# A minibinder against a four-helix bundle protein from Bdellovibrionales

The surface that the binder covers runs along the C-terminal helix of the target, a four-helix bundle protein from Bdellovibrionales. This helix presents a pair of tryptophans, a lysine and a run of small nonpolar residues ending at the tip of the chain. Beside it lie a polar turn and a short stretch near the N-terminus. The 89-residue binder meets this surface mainly with its helices 2 and 3 and their neighbouring loops.

Target sequence: MARSKHLKIYQDAYHFTRELYRIKLKLPKALKYDLGEQISSSALRMLKGVVVANGSKNKNSSLQVVTLEIEVIWVFLRMLLDLQGISKGEFNLLSERLVEISKQNNNWRSWAKKVDTAVEIV

Starting binder sequence: DLSLFDFSKGGQDKDFVKDFIKNHVSDKMSEFDKDKFEELLILALKKADKLTPEELELVEDIAKDLDKMGWLDYEEFSKIFREALKKKQ

The two are predicted to dock like this:
């Protein structure tokens, strides 16, 4: 249905965050309340950055937050894999989703910069 | 439909671009992003035959990026936009 108002990056970030919460619920206690909390908090901040960027005229700072939170999520995903809190299959699936979110964020940042420059020169 | 717009008057540039955005750009694109793209297109149309090949290429490259994001069809945009520029000459 063409009436969805959500950006693709928002839908991907929301789905990723939801999957992280499902994984967090099953983490061993030793990982759930530290690493699990940290990665899910970063995912929520990433999702918030997308929402703020969508509602902002100037997106530079909000999309930079998305970039930074993605980098933090990579660190915590690696740590969860290394500590056997998630399987290699779970890591690969989440990594593929995060790559798609990162690619979309980079494209959006690049476009926003280009159009701002173009309006100044044209 | 380009026949609905008289491009010899600057006000028609804005009306044409607003109509293009409404009909050809995805509603998944934020209103603020649409407004910025609209602003760029109006500026380009106002330059008309004074728009350099480099400036045209920049405008079209920005539209290609929108296509990559799934927010418009670049080939359709390029055809419509170049036709509009021709009519202003």
């Amino acid at each position: 249905m063409a009436r969805s108002k959500h950006l693709k990056i928002y839908q991907d970030a929301y789905h990723f965050t939801r999957e992280l919460y499902r994984i967090k619920l099953k983490l061993p206690k030793a990982l759930k309340y530290d690493l699990g909390e940290q990665i899910s908090s970063s995912a929520l901040r990433m999702l918030k950055g997308v929402v703020v960027a969508n509602g902002s005229k100037n997106k530079n700072s909000s999309l930079q937050v998305v970039t930074l939170e993605i980098e933090v999520i990579w660190v915590f995903l690696r740590m969860l894999l290394d500590l056997q809190g998630i399987s290699k299959g779970e890591f690969n699936l989440l990594s593929e989703r995060l790559v798609e979110i990162s690619k979309q964020n980079n494209n959006w940042r690049s476009w926003a910069k280009k159009v701002d420059t173009a309006v100044e020169i044209v | 439909d380009l026949s609905l717009f008289d491009f010899s008057k600057g006000g028609q540039d804005k009306d044409f671009v607003k109509d293009f955005i409404k009909n050809h750009v995805s509603d998944k694109m934020s209103e603020f992003d649409k407004d910025k793209f609209e602003e760029l297109l109006i500026l380009a149309l106002k330059k008309a035959d004074k728009l350099t090949p480099e400036e045209l290429e920049l405008v079209e490259d920005i539209a290609k990026d929108l296509d990559k994001m799934g927010w418009l069809d670049y080939e359709e945009f390029s055809k419509i936009f170049r036709e509009a520029l021709k009519k202003k000459q």

All structures and binding outcomes here come from computation, and none has been measured. Each design applies one or more swaps to the working design, meaning the best one so far, and is compared with it.

## The rim and the outer positions

We begin with K47N. The binder's Lys47, in helix 2, rests against Val122, the target's terminal residue. With this swap, predicted affinity for the target stays about the same. Asn47 only grazes Val122, and the binder's Leu43 loses that valine too, which suggests that these outer contacts contribute little. The starting binder remains the working design.

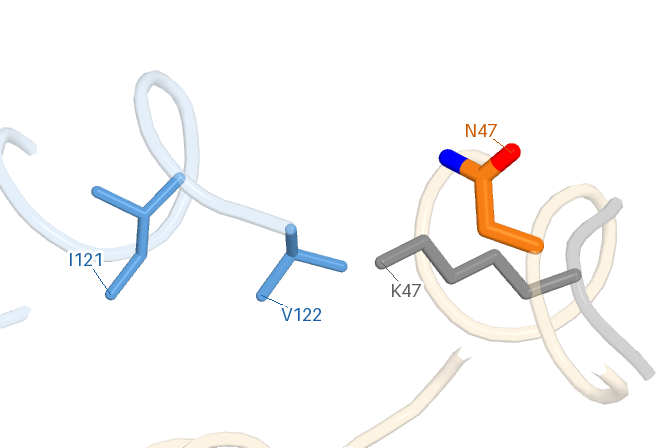
K47N beside target Ile121 and Val122, with the old side chain in gray, the new one in orange and the target's residues in blue. In every panel, a dashed line is a polar contact in that particular model; the text goes by what most predictions agree on, which may be fewer bonds.

K28R changes a binder loop lysine that just brushes the target's His6 and Leu7. Following the swap, the target is predicted to be bound about as well as by the working design. Arg28 leans on His6, but one long, positive side chain seems to serve much like another here. Lys28 stays.

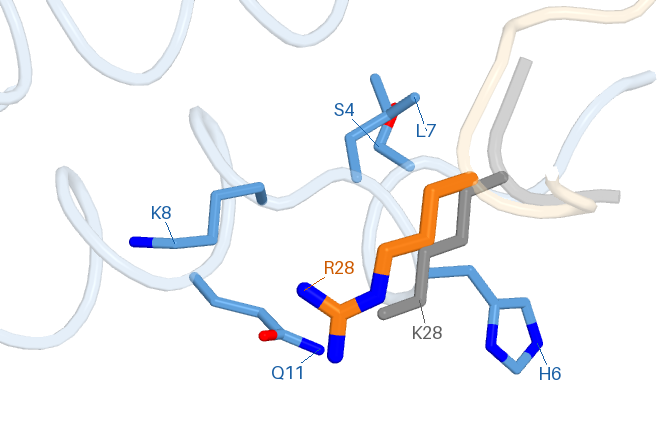
K28R with target Ser4, His6, Leu7, Lys8 and Gln11.

F5E alters the binder's N-terminal loop, where Phe5 has no lasting contact with the target. With the glutamate, the modelled hold on the target is essentially unchanged. Glu5 also stays clear of the interface, probably the reason that so sharp a change in chemistry goes unnoticed. The swap is not kept.

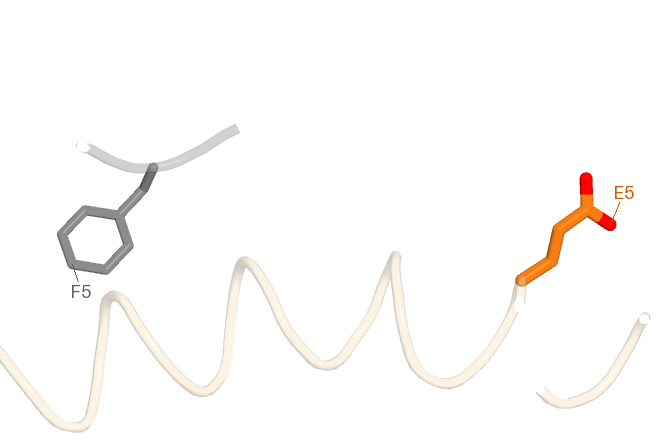
F5E, with the old binder laid onto the new pose and no target residue near enough to draw.

A44S concerns a helix 2 alanine that only grazes the target's Val122. Swap in serine and the binder is expected to bind much like the working design. Ser44 grazes the same valine, so the added hydroxyl apparently finds little to gain or disturb. Ala44 is retained.

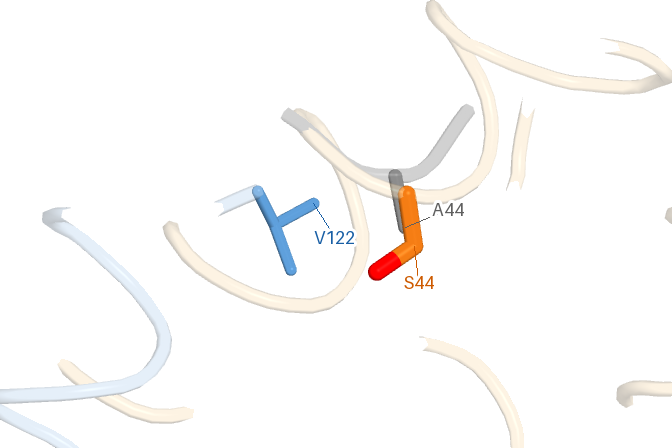
A44S near target Val122.

Here F32V is examined. The binder's Phe32, early in helix 2, covers the target's turn at Gly55, Ser56 and Lys57. Predicted binding is largely unaffected. Val32 still meets Gly55 and Lys57 while giving up Ser56, so an aromatic ring appears unnecessary. The working design keeps Phe32.

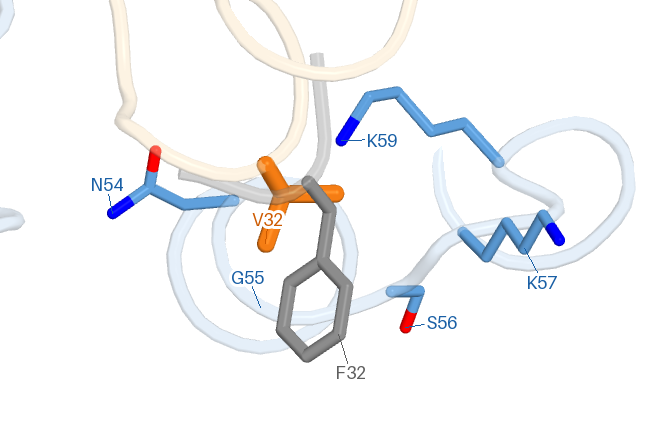
F32V at the target's Asn54, Gly55, Ser56, Lys57 and Lys59.

E83K reverses a charge in the binder's helix 4, where Glu83 does not engage the target. Computed affinity stays roughly where it was. Lys83 makes no regular contact either, and the position is probably too remote for its charge to matter. The swap is set aside.

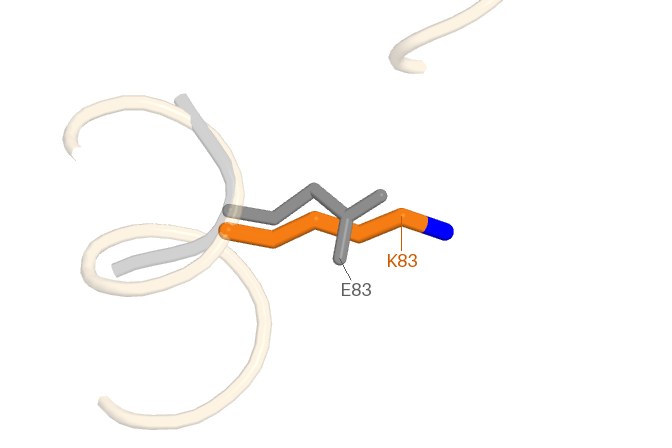
E83K, with no target residue close enough to be drawn.

F32W enlarges the binder ring that lies over the target's Gly55, Ser56 and Lys57. After this swap, the target is expected to be bound about as well as before. Trp32 covers the same residues and forms a hydrogen bond to the backbone of Gly55, while the binder's Leu40 loses target Val115. An exposed hydrogen bond competes with water, which may explain the lack of gain. Phe32 stays.

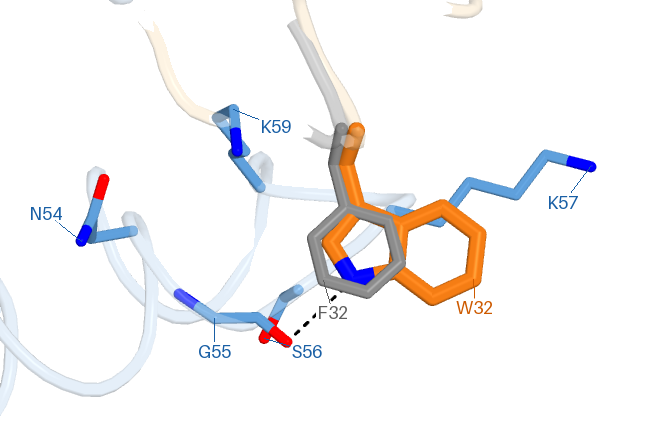
F32W at the target's Asn54, Gly55, Ser56, Lys57 and Lys59.

## The Trp111 face and its flanks

I42V+D65L+L66S changes three binder residues together. Ile42, in helix 2, is out of contact with the target. In helix 3, Asp65 lies against the target's Trp111 and forms a salt bridge with Lys114, while Leu66 also touches Trp111. With these swaps, the predicted hold on the target tightens, and this becomes the working design.

Val42 remains out of contact. Leu65 gives up the salt bridge but spreads across Asn107, Ser110, Trp111 and Lys114, and Ser66 forms a hydrogen bond with Trp111. A tryptophan offers both a broad nonpolar face and a ring NH, so a leucine and a serine plausibly complement it. This design alone cannot tell us which swap is responsible.

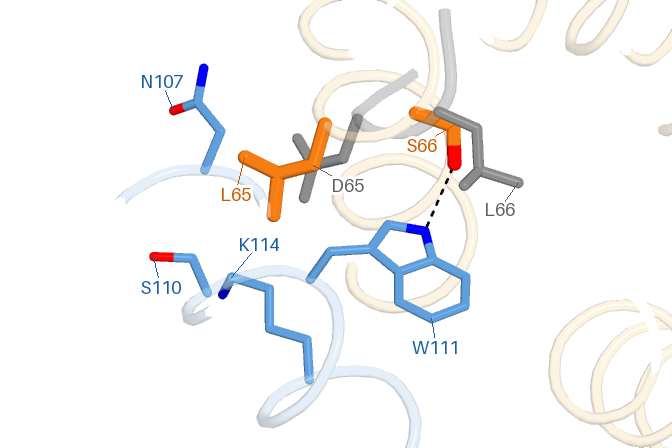
D65L+L66S with target Asn107, Ser110, Trp111 and Lys114.

F32V now returns in the new background, where the binder's Phe32 still covers target Gly55, Ser56 and Lys57. Swap in valine and the result is a stronger binder in the prediction, so Val32 is carried forward. It touches Gly55 and Lys57, as it did earlier, but this time the binder's Ser30 gains a hydrogen bond to target Asn54. The smaller side chain may let that loop settle. The same swap was neutral in the starting binder, so its value appears to depend on the surrounding sequence.

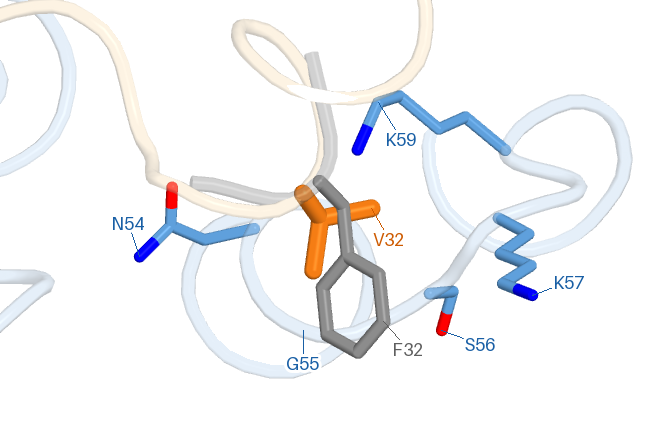
F32V with target Asn54, Gly55, Ser56, Lys57 and Lys59.

Next we examine L58F. The binder's Leu58, in helix 3, sits against the target's Lys114, Ala118 and Ile121. Predicted binding is diminished. Phe58 keeps Ile121 and reaches Thr117 but leaves Lys114 and Ala118. The rigid ring probably cannot enter the shallow hollow over the alanine as leucine does. Leu58 is kept.

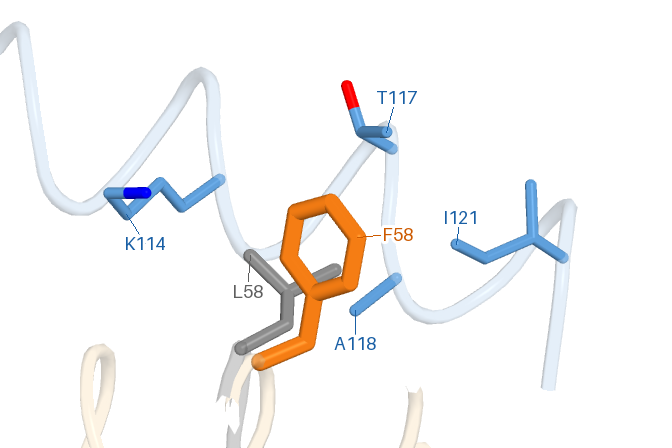
L58F with target Lys114, Thr117, Ala118 and Ile121.

L40I rearranges a helix 2 side chain that touches the target's Ala118 and Val122. In this case, modelled affinity stays about level. Ile40 keeps Ala118 and trades Val122 for Val115 and Val119, while the binder's Leu43 loses Val119. The nonpolar patch seems to accept either isomer, with contacts simply redistributed. Leu40 remains.

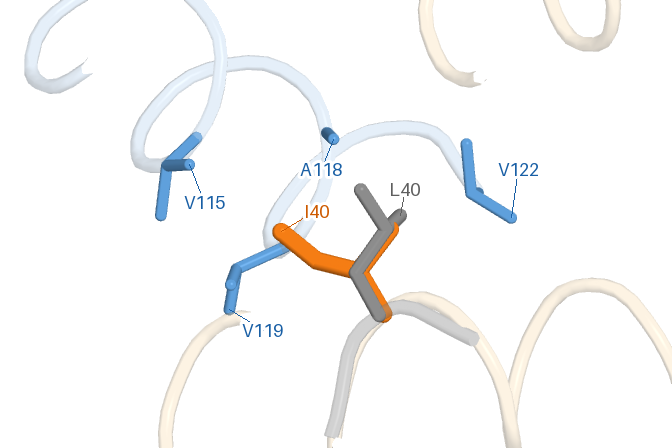
L40I over target Val115, Ala118, Val119 and Val122.

V32G removes the binder side chain that meets the target's Gly55 and Lys57. Following this swap, the target is predicted to be bound less well than by the working design. Gly32 has no lasting contact, and the hydrogen bond from binder Ser30 to target Asn54 disappears. Glycine also tends to destabilize helices. The position seems to need some side chain, though not a large one, and Val32 stays.

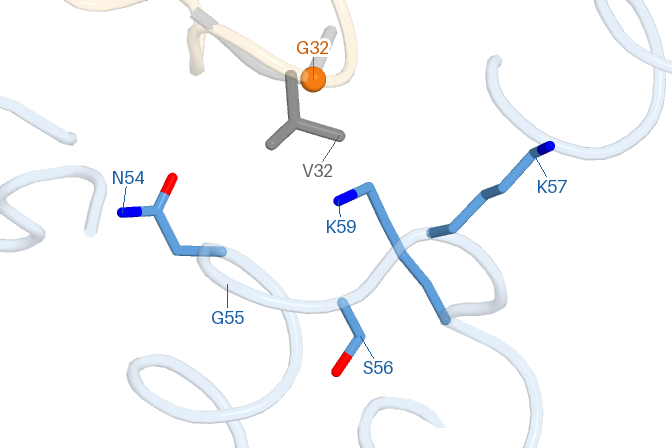
V32G with target Asn54, Gly55, Ser56, Lys57 and Lys59.

## The loop by His6 and the patch around Ser110

K28S shortens the binder loop residue that just brushes the target's His6 and Leu7. With serine, the computed hold on the target tightens, and the swap joins the working design. Ser28 sits against His6, the binder's Trp71 reaches Leu7, and Ser30 now bonds to the backbone of target Asn54, although Val32 loses Gly55. Arginine also touched His6 without a predicted benefit, so the likelier explanation is that a small residue lets the surfaces come closer.

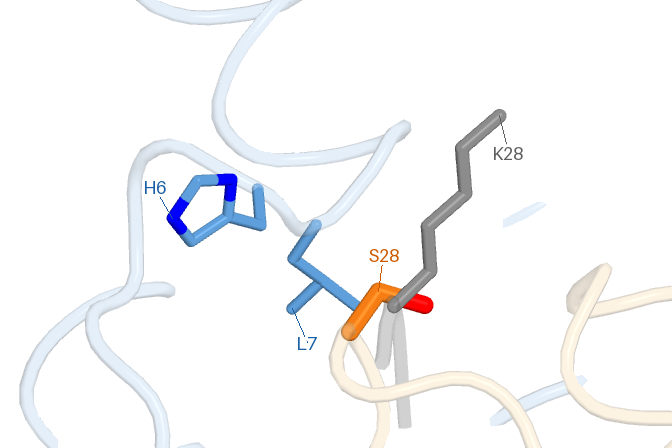
K28S beside target His6 and Leu7.

L65D restores the binder's original residue where Leu65 spans the target's Asn107, Ser110, Trp111 and Lys114. Put aspartate back and the binder ends up weaker in the prediction. Asp65 regains the salt bridge with Lys114 and forms hydrogen bonds to Ser110 and the backbone of Trp111, while losing Asn107. These polar contacts probably fail to repay the cost of stripping water from a carboxylate beside a tryptophan. Leu65 stays, and this reversal isolates it as a contributor, while the separate effects of Val42 and Ser66 remain unknown.

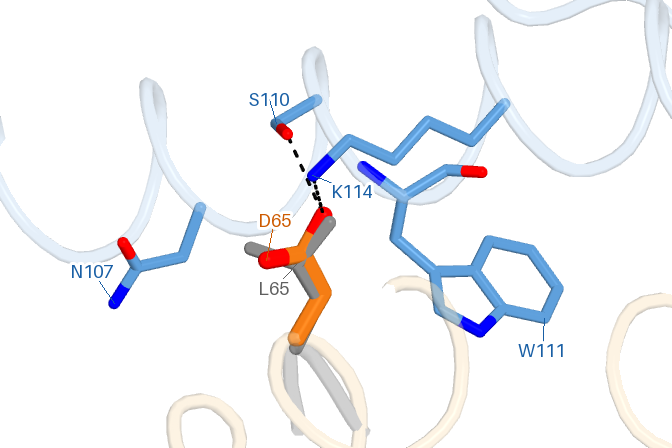
L65D with target Asn107, Ser110, Trp111 and Lys114.

Here S28Y is examined, at the binder serine that rests on the target's His6. Predicted binding is reduced. Tyr28 still touches His6, but the binder's Trp71 no longer reaches target Leu7. Together with the lysine and arginine results, this suggests that bulk at position 28 holds the surfaces apart. Ser28 is retained.

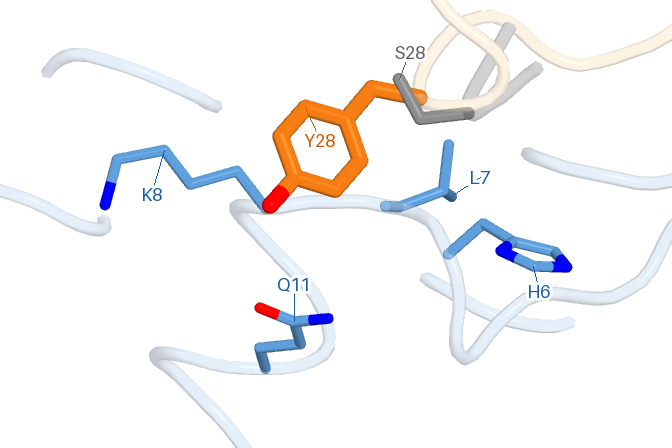
S28Y with target His6, Leu7, Lys8 and Gln11.

## Along the target helix from Gln104

D27E+L40I+K68G touches three parts of the binder. Asp27, in a loop, is clear of the target, and Leu40 meets target Ala118 and Val122. Lys68, in helix 3, lies along the target's Asn107 and has a backbone hydrogen bond with Gln104. With this combination, affinity is predicted to fall, and none of the swaps is kept.

Glu27 stays out of contact, and Ile40 again covers Val115, Ala118 and Val119. Gly68 loses the Gln104 bond and only grazes Asn107, while the binder's Asp33 loses its hydrogen bond to target Trp108. Since L40I alone was neutral earlier, glycine in the helix is a reasonable suspect, but the design does not isolate it.

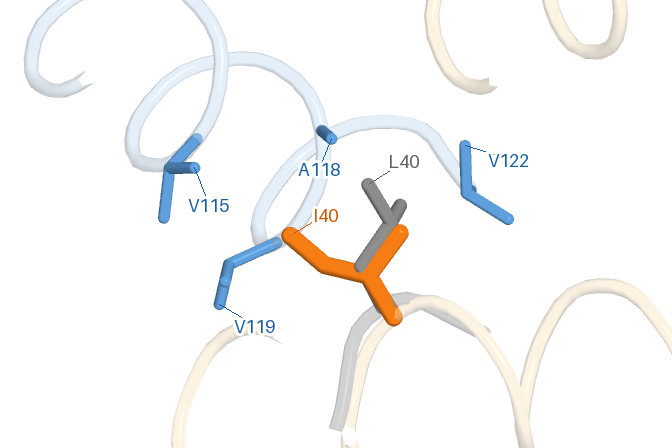
L40I with target Val115, Ala118, Val119 and Val122.

K68L changes only the binder lysine that contacts the target's Gln104 and Asn107. Following the swap, the target is expected to be bound about as well as by the working design. Leu68 preserves both the backbone hydrogen bond and the contact with Asn107. This suggests that lysine contributes through its hydrocarbon stem rather than its charge. Lys68 stays.

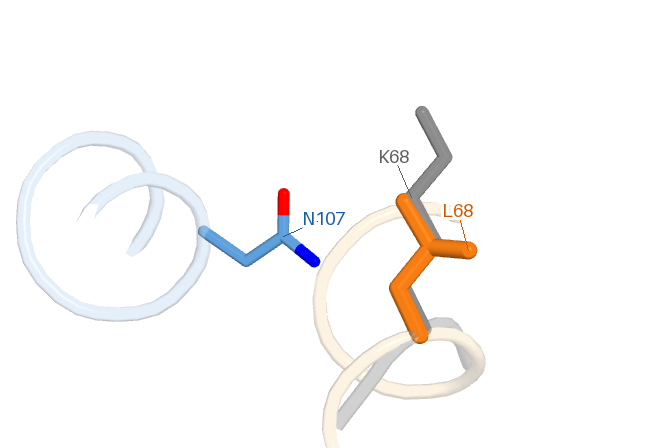
K68L against target Asn107.

K68T replaces the same lysine, with its bond to target Gln104 and its contact along Asn107. With threonine, the modelled hold on the target loosens. Thr68 hardly reaches Asn107, and the Gln104 bond is gone. Threonine is short and branches next to the backbone, so it probably offers less reach and less support for the helix than lysine or leucine. The working design is unchanged.

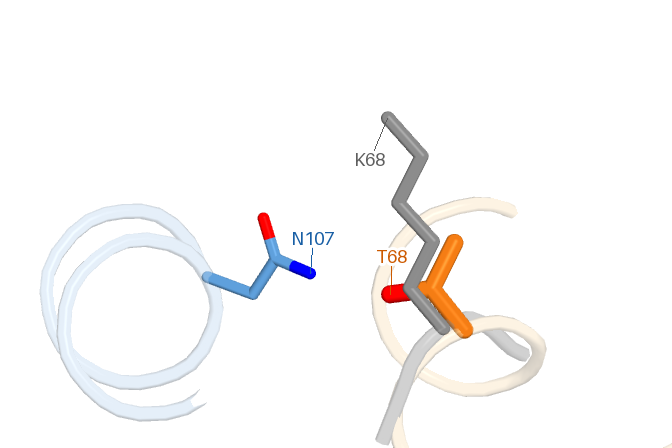
K68T near target Asn107.

I62M alters the middle of the binder's helix 3, where Ile62 fits against the target's Trp111, Lys114 and Val115. Swap in methionine and the binder is predicted to be far weaker. Met62 touches the same residues, so its own contacts do not explain the size of the drop. Elsewhere, binder Lys47 loses target Val122, Leu58 loses Lys114, and Lys68 loses its bond to Gln104. The longer side chain may displace helix 3, disturbing contacts on both sides. Ile62 stays.

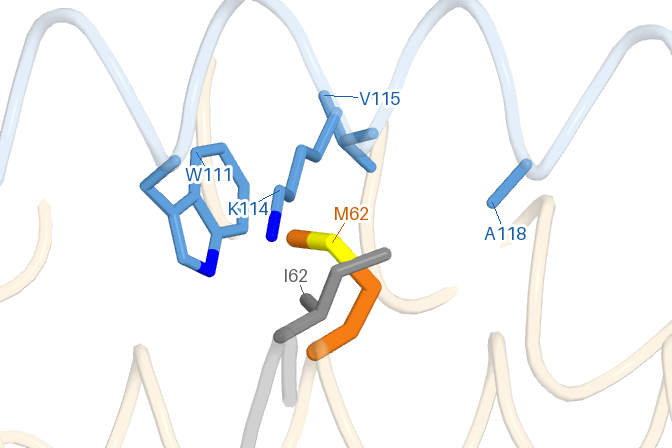
I62M with target Trp111, Lys114, Val115 and Ala118.

## The interface as a whole

The best design overall carries K28S+F32V+I42V+D65L+L66S. It is predicted to bind far better than the starting binder, and its interface is modelled with confidence.

Final binder sequence: DLSLFDFSKGGQDKDFVKDFIKNHVSDSMSEVDKDKFEELLVLALKKADKLTPEELELVEDIAKLSDKMGWLDYEEFSKIFREALKKKQ

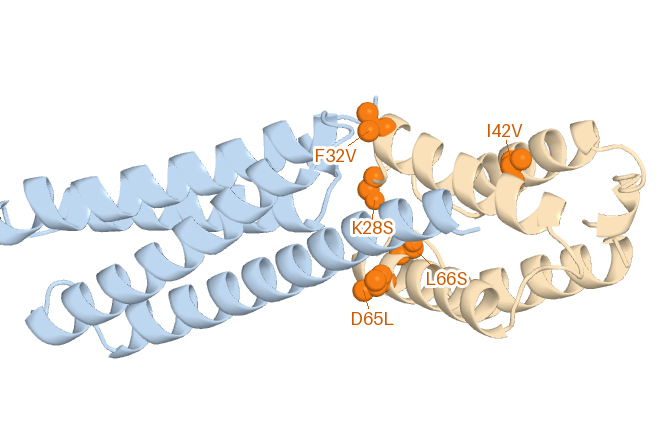
The final complex, with the target in pale blue, the binder in pale orange and the side chains that differ from the start as orange spheres.

The predictions favor a binder built around the target's Trp111 and its neighbours. Binder position 62 is the most sensitive of those tested, preferring compact, branched isoleucine to methionine. Position 65 favors leucine over aspartate, even at the cost of a salt bridge. Binder Met29, Asp33, Ser66 and Trp71 also surround Trp111, with Asp33 bonding to target Lys59 and Trp108, though none of these is tested alone.

Toward the target's C-terminus, the predictions favor aliphatic side chains: leucine at binder position 58, and leucine or isoleucine at 40. Position 68 does best with a helix-friendly residue long enough to lie along target Asn107, such as lysine or leucine. At the rim, the preference is for a small serine at 28 and, with helix 3 in its final form, a valine at 32. The swaps tried at 5, 44, 47 and 83 make little predicted difference.

The choices to avoid, on these predictions, are methionine at 62, aspartate at 65, aromatic bulk at 28 or 58, glycine at 32, and threonine or possibly glycine at 68.